# Mutating an antibody Fv against an EFTu-like domain

The target is a translation elongation factor EFTu-like domain-containing protein from unclassified Archaea.

Target sequence (residues unprefixed): MGEFLIQSPFADGDEMVLQGIVQSGTVYIGTRLKLIGVEAAVISIEQFNKKISSASQGMNVGLRIKRVKDAEHLSDKIVEF

Starting Fv (heavy chain H:, light chain L:, each numbered sequentially): VH: QVQLQQSRAELARPGASVKMSCKASGYTYRFTDMQWVKQRPGQALEWIGYIFPGNGYAKNNQKFKDKATLTADKSSSTAYMQLSSLTSDDSAVYYCARPGGEKEYWGQGTTLTVSS VL: DIVLTQSPAILSVTPGDSVSLSCRASQSINKMLHWYQQRSHESPRLLITYVSDLASGIPSRFSGNGSGTDFTLNINSVETEDFGMYFCQQDYYGRYTFGGGTKLEIK

Predicted structure:
């Protein structure tokens, strides 16, 4: 169980990148983020253009997911995973 | 090849404002931030804040919230920092940096001198 | 704010010596500790990220270790190009702070 603070979402076609900071727990590829009204699986974890296998507490990373509706309101929100 | 090219040295009077720039080139990844740091002569680096140039989302270190304003122009791949109400304490070299990836990149620095 | 305290402030050595530089954090920062070199009149250069991961293009004579609050940068067999300032930096929870630096100088 963990939490992720979203700094800023970025659309990228039918995917998006959630830039943010791991508040607790560890994010892996396949981790499910509990967004408002939906779950989304992490496709990749990115630092700039570099892909990494996991992100631990305190790390600033981009989480790539399938694009979700109304994502612009996610800035500054904490989501559970 | 990645480059962060910063604007030329500035000379300003107390009370004025200056706006300096950091132009990124050599990469297309747009989902990351640009960091700004200050270094006074012989002193440690101080973190000013960051901006996501792709959408303009920015946060300042609380120490700099009334001093520095971070903006960006997505079409030119340029980040800007405006420093207001200048005092002699603002005399420093200012760096931009793009974190992440295999290698972290730093601009060459912009020297600001504030003198009466 | 997380304070990073570096010691010693100045380290005087002869080329070929092996040295260790210390950085202590005021609270646990997990592995979010990075090391930079700064030569006179130059931008900072990343040496080590996440405590022990060597940055691209950095010679293997540089290494890092530590965890939590106590971190070390090691330079095995100092070369003349290694003289200059060394800073630790943390970005735990996305907020940067920097140590005061260690000056590595020729004896």
């Amino acid at each position: 169980m963990g939490e992720f603070l979203i700094q800023s979402p970025f659309a990228d076609g039918d995917e998006m990148v959630l830039q943010g900071i791991v508040q607790s727990g560890t994010v892996y590829i396949g981790t499910r983020l509990k967004l408002i009204g939906v779950e989304a699986a992490v496709i990749s974890i990115e630092q700039f253009n570099k892909k990494i296998s996991s992100a631990s507490q305190g790390m600033n990373v981009g989480l790539r997911i399938k694009r979700v509706k109304d994502a612009e309101h996610l800035s500054d929100k904490i989501v559970e995973f | 090849q990645v480059q962060l090219q910063q604007s030329r040295a500035e000379l300003a009077r107390p009370g004025a404002s200056v706006k300096m720039s950091c132009k990124a080139s050599g990469y297309t990844y747009r989902f990351t931030d640009m960091q700004w740091v200050k270094q006074r002569p012989g002193q440690a680096l101080e973190w000013i804040g960051y901006i996501f140039p792709g959408n303009g989302y920015a946060k300042n270190n609380q120490k700099f919230k009334d001093k520095a304003t971070l903006t960006a122009d997505k079409s030119s791949s340029t980040a800007y920092m405006q420093l207001s109400s200048l005092t002699s304490d603002d005399s420093a070299v200012y760096y931009c940096a793009r974190p992440g990836g295999e290698k972290e990149y730093w601009g060459q620095g912009t020297t600001l001198t504030v003198s009466s | 704010d997380i304070v990073l305290t570096q010691s010693p402030a100045i380290l005087s050595v002869t080329p070929g010596d092996s040295v260790s530089l210390s950085c202590r954090a005021s609270q646990s920062i997990n592995k979010m500790l990075h090391w930079y070199q700064q030569r006179s009149h130059e931008s900072p250069r990343l040496l080590i990220t996440y405590v022990s991961d060597l940055a691209s293009g950095i010679p293997s004579r540089f290494s890092g270790n530590g965890s939590g609050t106590d971190f070390t940068l090691n330079i095995n067999s100092v070369e003349t190009e290694d003289f200059g300032m060394y800073f630790c930096q943390q970005d735990y929870y996305g907020r940067y702070t920097f140590g005061g630096g260690t000056k590595l100088e020729i004896k």

All structures and outcomes here are computed predictions, and real binding may differ.

## Round 1: H:F31Y, H:F52Y, L:Y93G

Problem: H:F31 in CDR-H1 contacts F10, D12, V17 and Q19, and H:F52 in CDR-H2 covers Q7, S8, F10 and Q19. L:Y93 in CDR-L3 packs against and hydrogen-bonds to Q23, Q57 and G58. Do these mutations compromise recognition?

Solution: Yes, predicted recognition is compromised, so the starting Fv remains the working design. H:Y31 gains hydrogen bonds to D12 and R64, and H:Y52 to Q7, but L:G93 keeps only the backbone bond to G58. Losing that ring may outweigh the gains.

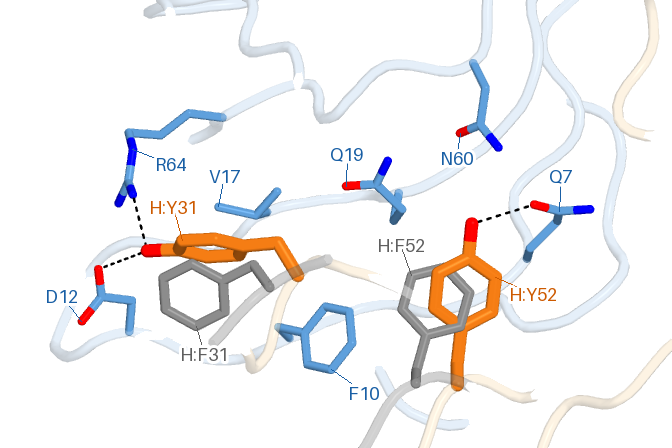
H:F31Y and H:F52Y near Q7, F10, D12 and R64, with old side chains gray, new ones orange and target residues blue. Dashes in these pictures mark polar contacts in a single prediction; the text follows the consensus of the predictions, so the two can differ.

## Round 2: H:T32R, H:K59Q, H:G101I

Problem: H:T32 rests against F48, H:K59 grazes D76, and H:G101 in CDR-H3 bonds backbone to backbone with Q47. Is this variant better, worse or the same as the working design?

Solution: Far worse, by prediction. The pose shifts, and although H:R32 still meets F48, H:Q59 and H:I101 find no lasting partner. Isoleucine may fit poorly beside this largely polar target loop.

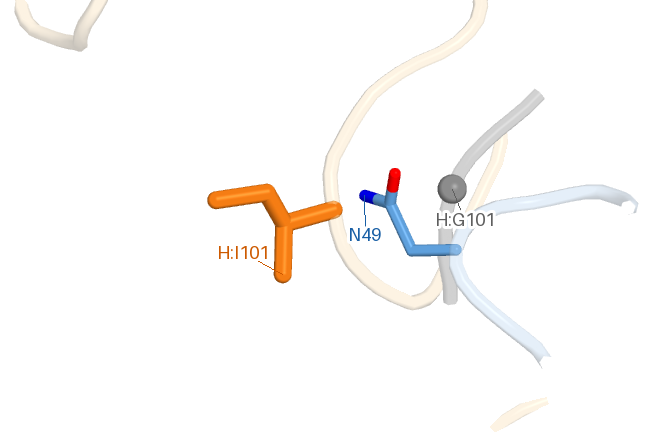
H:G101I near N49, with the old binder overlaid on the new pose.

## Round 3: H:F31Y, L:D91N

Problem: H:F31 lies against F10, D12 and V17, its backbone bonding to Q19, while L:D91 in CDR-L3 skims G58. After these mutations, how well should the Fv bind?

Solution: About as well as before, the model suggests, and neither is kept. H:Y31 retains only F10 and V17, and L:N91 brushes I21. The preserved aromatic packing probably makes tyrosine tolerable.

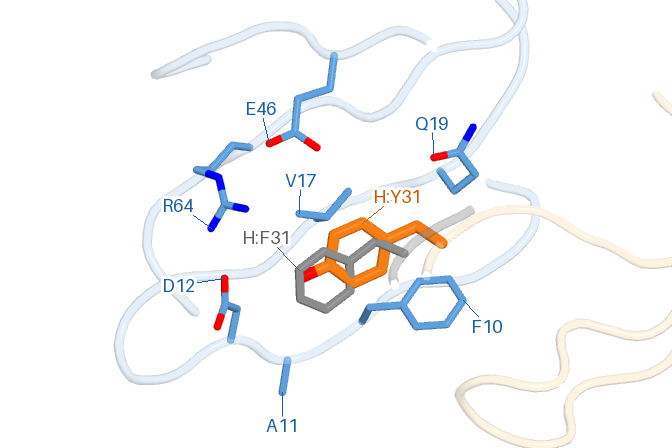
H:F31Y among F10, D12, V17 and Q19.

## Round 4: L:Y50F, L:G94F

Problem: L:Y50 in CDR-L2 hydrogen-bonds to Q47 and leans on Q47 and M59. L:G94 lightly touches I21 and G58. Do these phenylalanines compromise recognition?

Solution: Yes, predicted recognition suffers severely. No reliable pose emerges, so contacts cannot explain it. One possibility is that CDR-L3 lacks room for a ring in place of glycine.

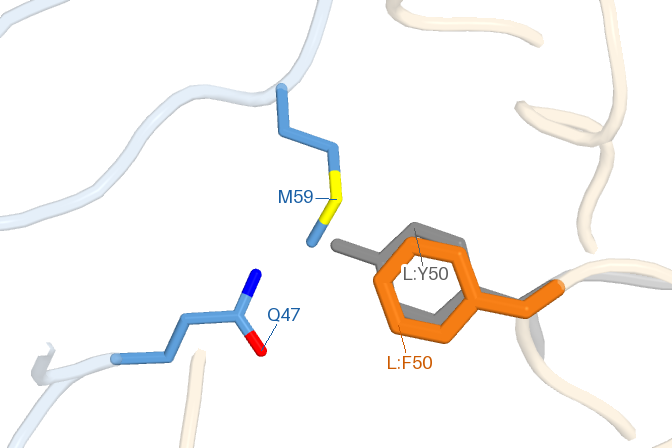
L:Y50F near Q47 and M59, with the variant overlaid on the earlier pose.

## Round 5: H:R98M, H:P99I, L:K31S, L:Y92Q

Problem: In CDR-H3, H:R98 packs against F48 and H:P99 grazes it. L:K31 skims S56 and M59, while L:Y92 bonds to Q57 and covers G58. Is this variant better, worse or the same?

Solution: Much worse in the model. The Fv shifts, with H:M98 still on F48 and the H:I99 backbone bonding to N60. L:S31 only brushes Q57, and L:Q92 disengages. Losing the tyrosine's packing or the proline's rigidity could be responsible.

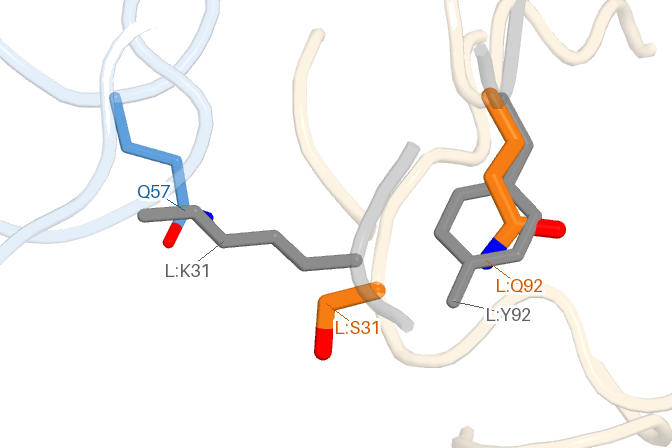
L:Y92Q and L:K31S near Q57, with the old binder overlaid on the new pose.

## Round 6: H:R30H, H:T32Y, L:Y93T

Problem: In CDR-H1, H:R30 bonds to the A11 backbone and H:T32 meets F48. L:Y93 spans Q23, Q57 and G58. After these mutations, how well should the Fv bind?

Solution: It is expected to bind far less well. It docks differently, with H:Y32 on E3 and I78, H:H30 near D76 and L:T93 near G37. A small threonine may be unable to anchor the original pose.

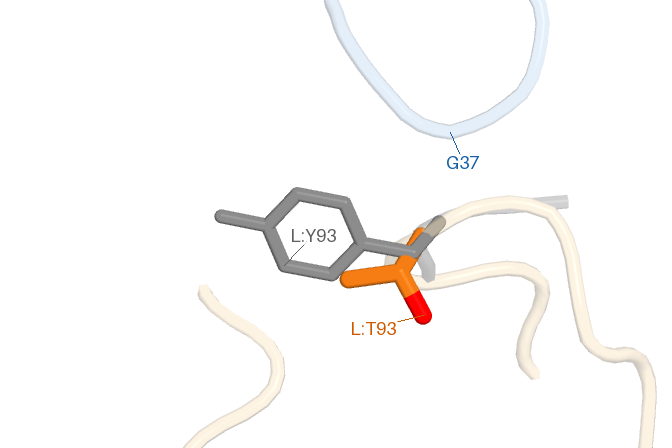
L:Y93T near G37, with the old binder overlaid on the new pose.

## Round 7: H:F31L, H:N55K

Problem: H:F31 sits against F10, D12 and V17, while H:N55 in CDR-H2 bonds to S8 and touches F10. Do these mutations compromise recognition?

Solution: Yes, modelled recognition falls sharply, with no dependable pose to inspect. Leucine may match F10 less well than a flat ring does, and lysine may be too long to replace asparagine's hydrogen bond.

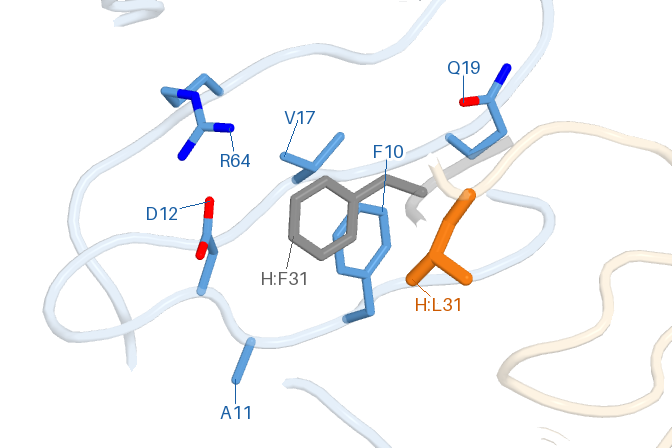
H:F31L beside F10, D12 and V17.

## Round 8: H:Y29K, H:G101D, L:D91N

Problem: H:Y29 in CDR-H1 bonds to E46 and the F48 backbone, and packs against F48 and N49. H:G101 bonds to the Q47 backbone, and L:D91 grazes G58. Is this variant better, worse or the same?

Solution: Better, by prediction, and it becomes the working design. H:K29 has no stable contact, while H:D101 and L:N91 merely brush N49 and G58. The pose shifts, however, and H:R30 forms a salt bridge with E46, albeit near the like-charged R64. The benefit may come from this repositioning, and no single mutation can be credited.

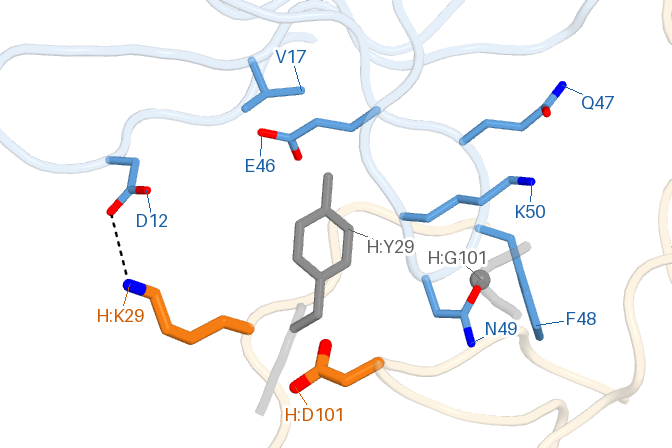
H:Y29K and H:G101D near E46, Q47, F48 and N49.

## Round 9: H:R30S, L:Y50L, L:Y93L

Problem: H:R30 now pairs with E46, L:Y50 rests on Q47, and L:Y93 covers Q23, Q57 and G58. After these mutations, how well should the Fv bind?

Solution: Much less well, the model predicts. H:S30 and L:L50 only graze F10 and Q47, and L:L93 holds G58 alone. Leucines probably cannot replace the broad faces that rings offer to glutamine side chains.

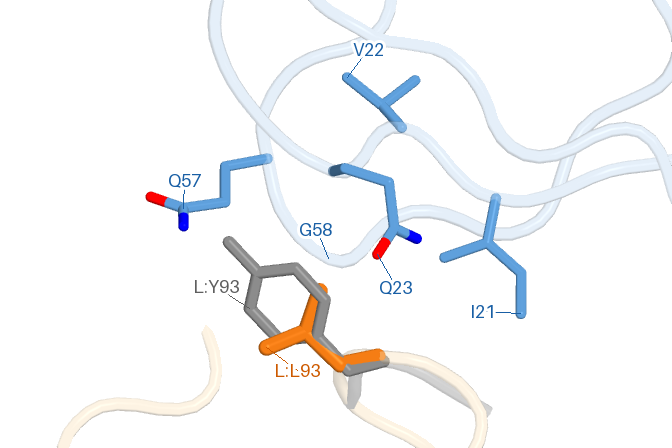
L:Y93L beside Q23, Q57 and G58.

## Round 10: H:F52Y, L:Y93F

Problem: H:F52 contacts Q7, S8, F10 and Q19. L:Y93 lies across Q23, Q57 and G58, bonding to the Q23 and G58 backbones. Does adding one hydroxyl and removing another compromise recognition?

Solution: No, predicted recognition improves, and both mutations join the working design. L:F93 loses the Q23 bond but keeps its packing and the G58 bond, suggesting that the ring matters more than the hydroxyl. H:Y52 retains Q7, S8 and Q19. Nearby, H:F31 gains packing with Q19 and H:N55 with S8, which may offset the loss of the H:R30 salt bridge.

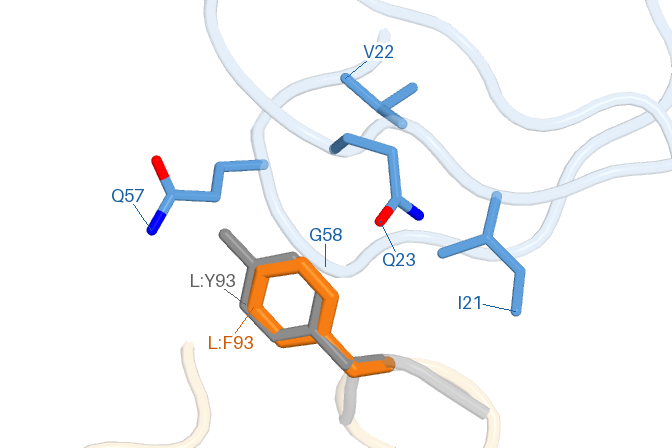
L:Y93F beside Q23, Q57 and G58.

## Round 11: H:F31Y, H:D33A, H:G100D, L:M32Q

Problem: H:F31 packs against F10, V17 and Q19, and L:M32 in CDR-L1 against M59. H:D33 and H:G100 have no consistent target partner. Is this variant better, worse or the same?

Solution: Better in the model, and all four are carried forward. H:Y31 keeps its packing and hydrogen-bonds to E46. L:Q32 stays on M59, H:D100 grazes N49, and H:A33 remains unengaged. Elsewhere, the L:N91 backbone bonds to N60. A hydroxyl donating to the E46 carboxylate plausibly helps, although its effect is not isolated.

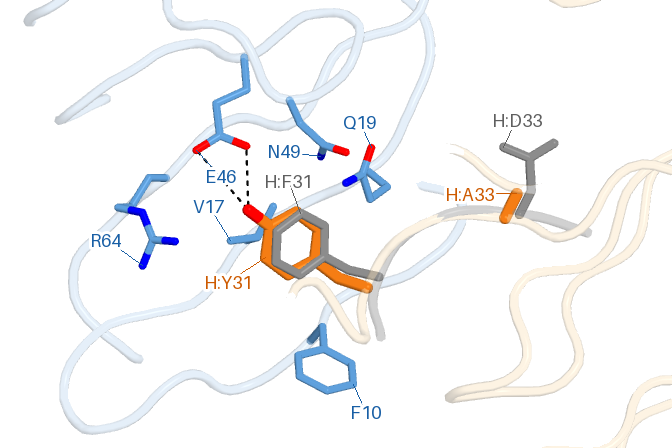
H:F31Y and H:D33A with F10, V17, Q19 and E46.

## Round 12: H:R30Y, H:K103I, L:N91V

Problem: H:R30 now leans on F10, H:K103 in CDR-H3 skims F48, and the L:N91 backbone bonds to N60. After these mutations, how well should the Fv bind?

Solution: Predicted binding is about as before, so the working design stands. H:Y30 still meets F10, and H:I103 still skims F48. L:V91 loses the N60 bond, but H:Y52 now bonds to N60, perhaps compensating.

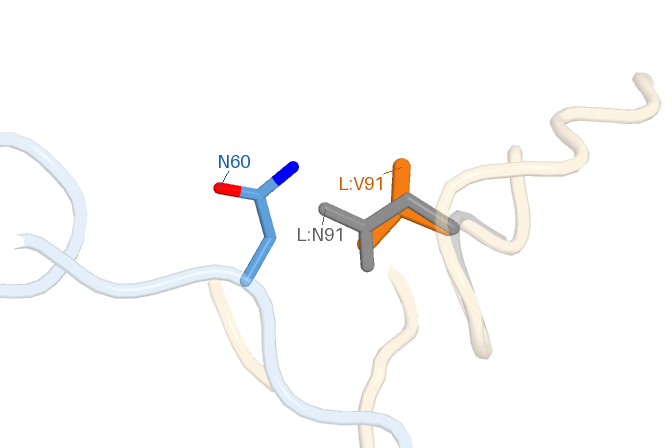
L:N91V near N60.

## Round 13: H:T32E, H:Y52G, H:D101N, L:Y50N

Problem: H:T32 grazes N49, to which the H:D101 backbone bonds. H:Y52 covers Q7, S8 and Q19, and L:Y50 rests on Q47. Do these mutations compromise recognition?

Solution: Yes, computed recognition is badly compromised. H:G52 loses contact, and H:E32 and H:N101 only brush the target. L:N50 hydrogen-bonds to Q47, but new polar contacts apparently cannot repay the lost aromatic packing.

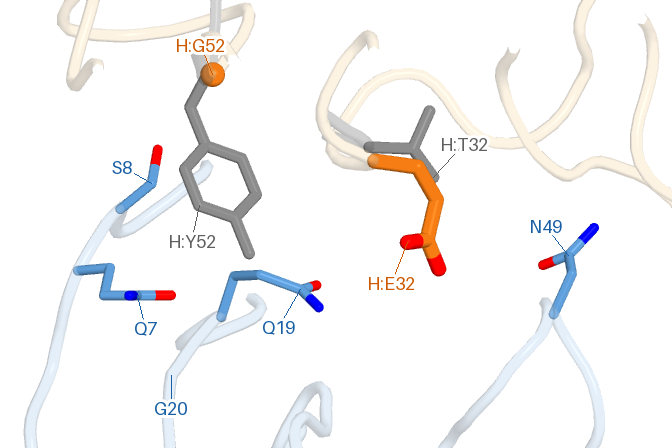
H:Y52G and H:T32E with Q7, S8, Q19 and N49.

## Round 14: H:Y50K, L:N91Y

Problem: H:Y50 in CDR-H2 both packs against and bonds to Q7, while the L:N91 backbone bonds to N60. Is this variant better, worse or the same?

Solution: Far worse, by prediction. H:K50 keeps the Q7 bond without the packing, and L:Y91 keeps the N60 bond and adds packing. These modest changes hardly explain the drop, though partly burying a lysine's charge could be costly.

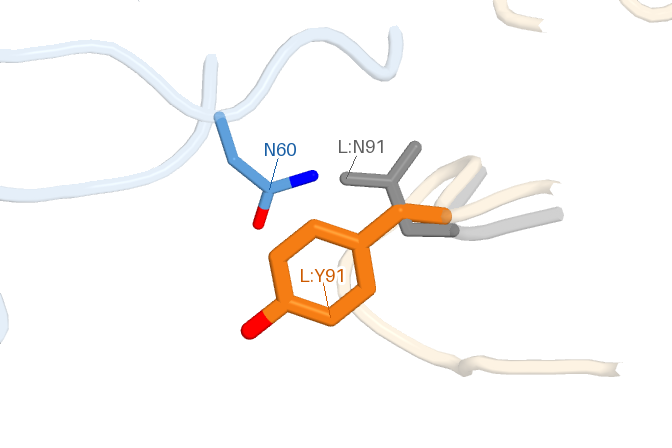
L:N91Y near N60.

## Round 15: H:R30G, H:Y50S, H:Y57I

Problem: H:R30 touches F10, and H:Y50 holds Q7. H:Y57 in CDR-H2 lies against Q7 and D76, bonding to the latter. After these mutations, how well should the Fv bind?

Solution: It is expected to bind much less well. H:S50 loses Q7, H:G30 and H:I57 make only glancing contacts, and H:N55 lets go of Q7, S8 and S75. The tyrosines probably brace this whole loop against the target's strands.

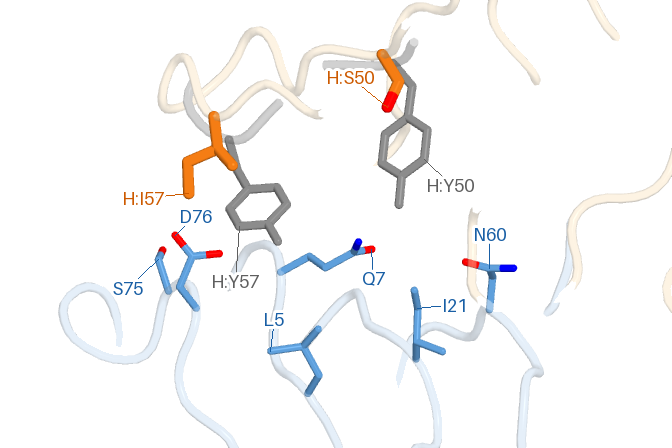
H:Y57I and H:Y50S near Q7, S75 and D76.

## Round 16: L:Y50K, L:Y92S

Problem: L:Y50 packs against Q47, and L:Y92 against G58. Does replacing these tyrosines compromise recognition?

Solution: Yes, predicted recognition drops steeply. L:K50 makes no lasting contact, and L:S92 scarcely reaches G58. H:E104 and L:L46 also leave F48, suggesting that one or both rings support neighbouring contacts.

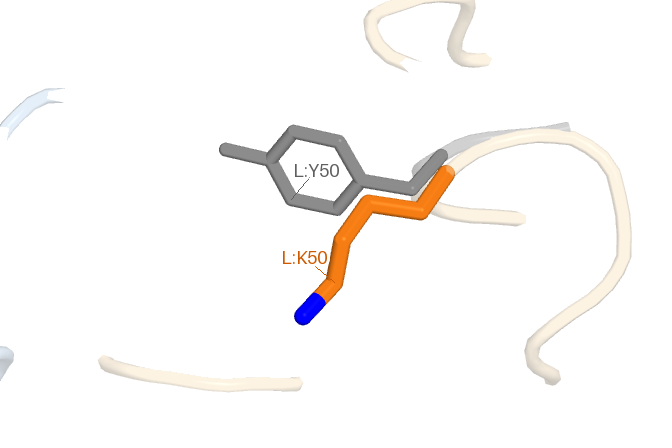
L:Y50K with the old binder overlaid on the new pose and no target residue close enough to draw.

## Round 17: H:Y52K, H:N55G, L:F93Y

Problem: H:Y52 covers Q7, S8 and Q19. H:N55 touches S8 and bonds to S75 and the Q7 backbone, while L:F93 spans Q23, Q57 and G58. Is this variant better, worse or the same?

Solution: Far worse in the model, which finds no trustworthy pose. Earlier working designs accommodate L:Y93, so the CDR-H2 mutations are the likelier cause.

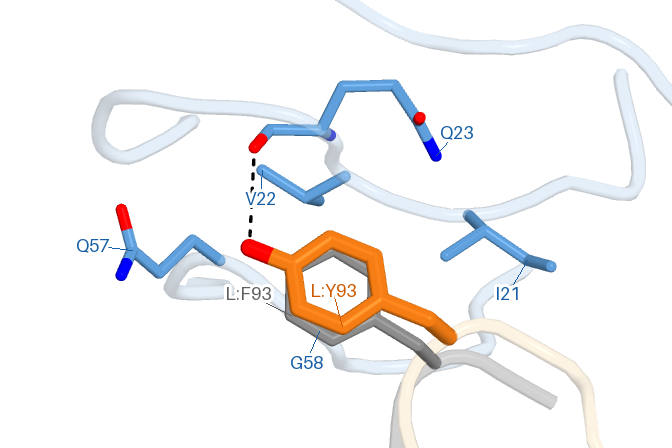
L:F93Y beside Q23, Q57 and G58.

## What this target wants from a binder

The best design is the working design from round 11, predicted to be far better than the start. It carries H:Y29K, H:F31Y, H:D33A, H:F52Y, H:G100D, H:G101D, L:M32Q, L:D91N and L:Y93F.

Final sequence: VH: QVQLQQSRAELARPGASVKMSCKASGYTKRYTAMQWVKQRPGQALEWIGYIYPGNGYAKNNQKFKDKATLTADKSSSTAYMQLSSLTSDDSAVYYCARPDDEKEYWGQGTTLTVSS VL: DIVLTQSPAILSVTPGDSVSLSCRASQSINKQLHWYQQRSHESPRLLITYVSDLASGIPSRFSGNGSGTDFTLNINSVETEDFGMYFCQQNYFGRYTFGGGTKLEIK

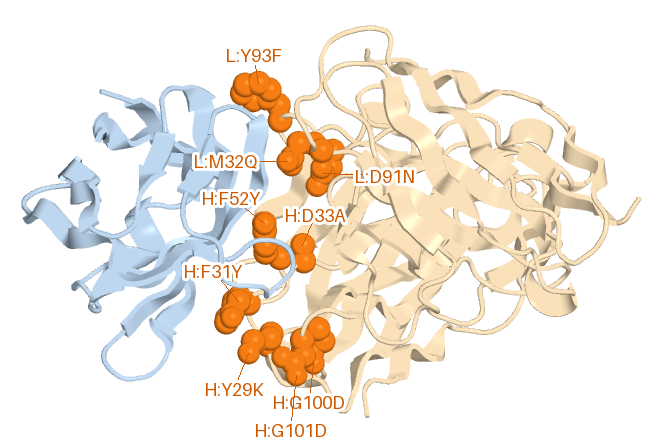
The final complex, with the target pale blue, the binder pale orange and side chains that differ from the start as orange spheres.

The predictions favor aromatic rings laid across the target's strands, although grouped mutations leave each position's role an inference. H:Y31 covers F10, V17 and Q19 while bonding to E46. H:Y50, H:Y52 and H:Y57 surround Q7, with the short, polar H:N55 bonding alongside. In the light chain, the favored rings are L:Y50 on Q47, L:Y92 on G58, and L:F93, whose contact with Q23, Q57 and G58 appears to need no hydroxyl.

Along the target's F48, N49 and K50, the predictions favor an acidic CDR-H3 that retains H:P99. They tolerate some variation at H:R30, H:K103 and L:N91. They disfavor replacing the central rings with small, aliphatic or charged side chains, even when new hydrogen bonds appear. H:Y29 is the only interface ring given up in a round that improves predicted binding.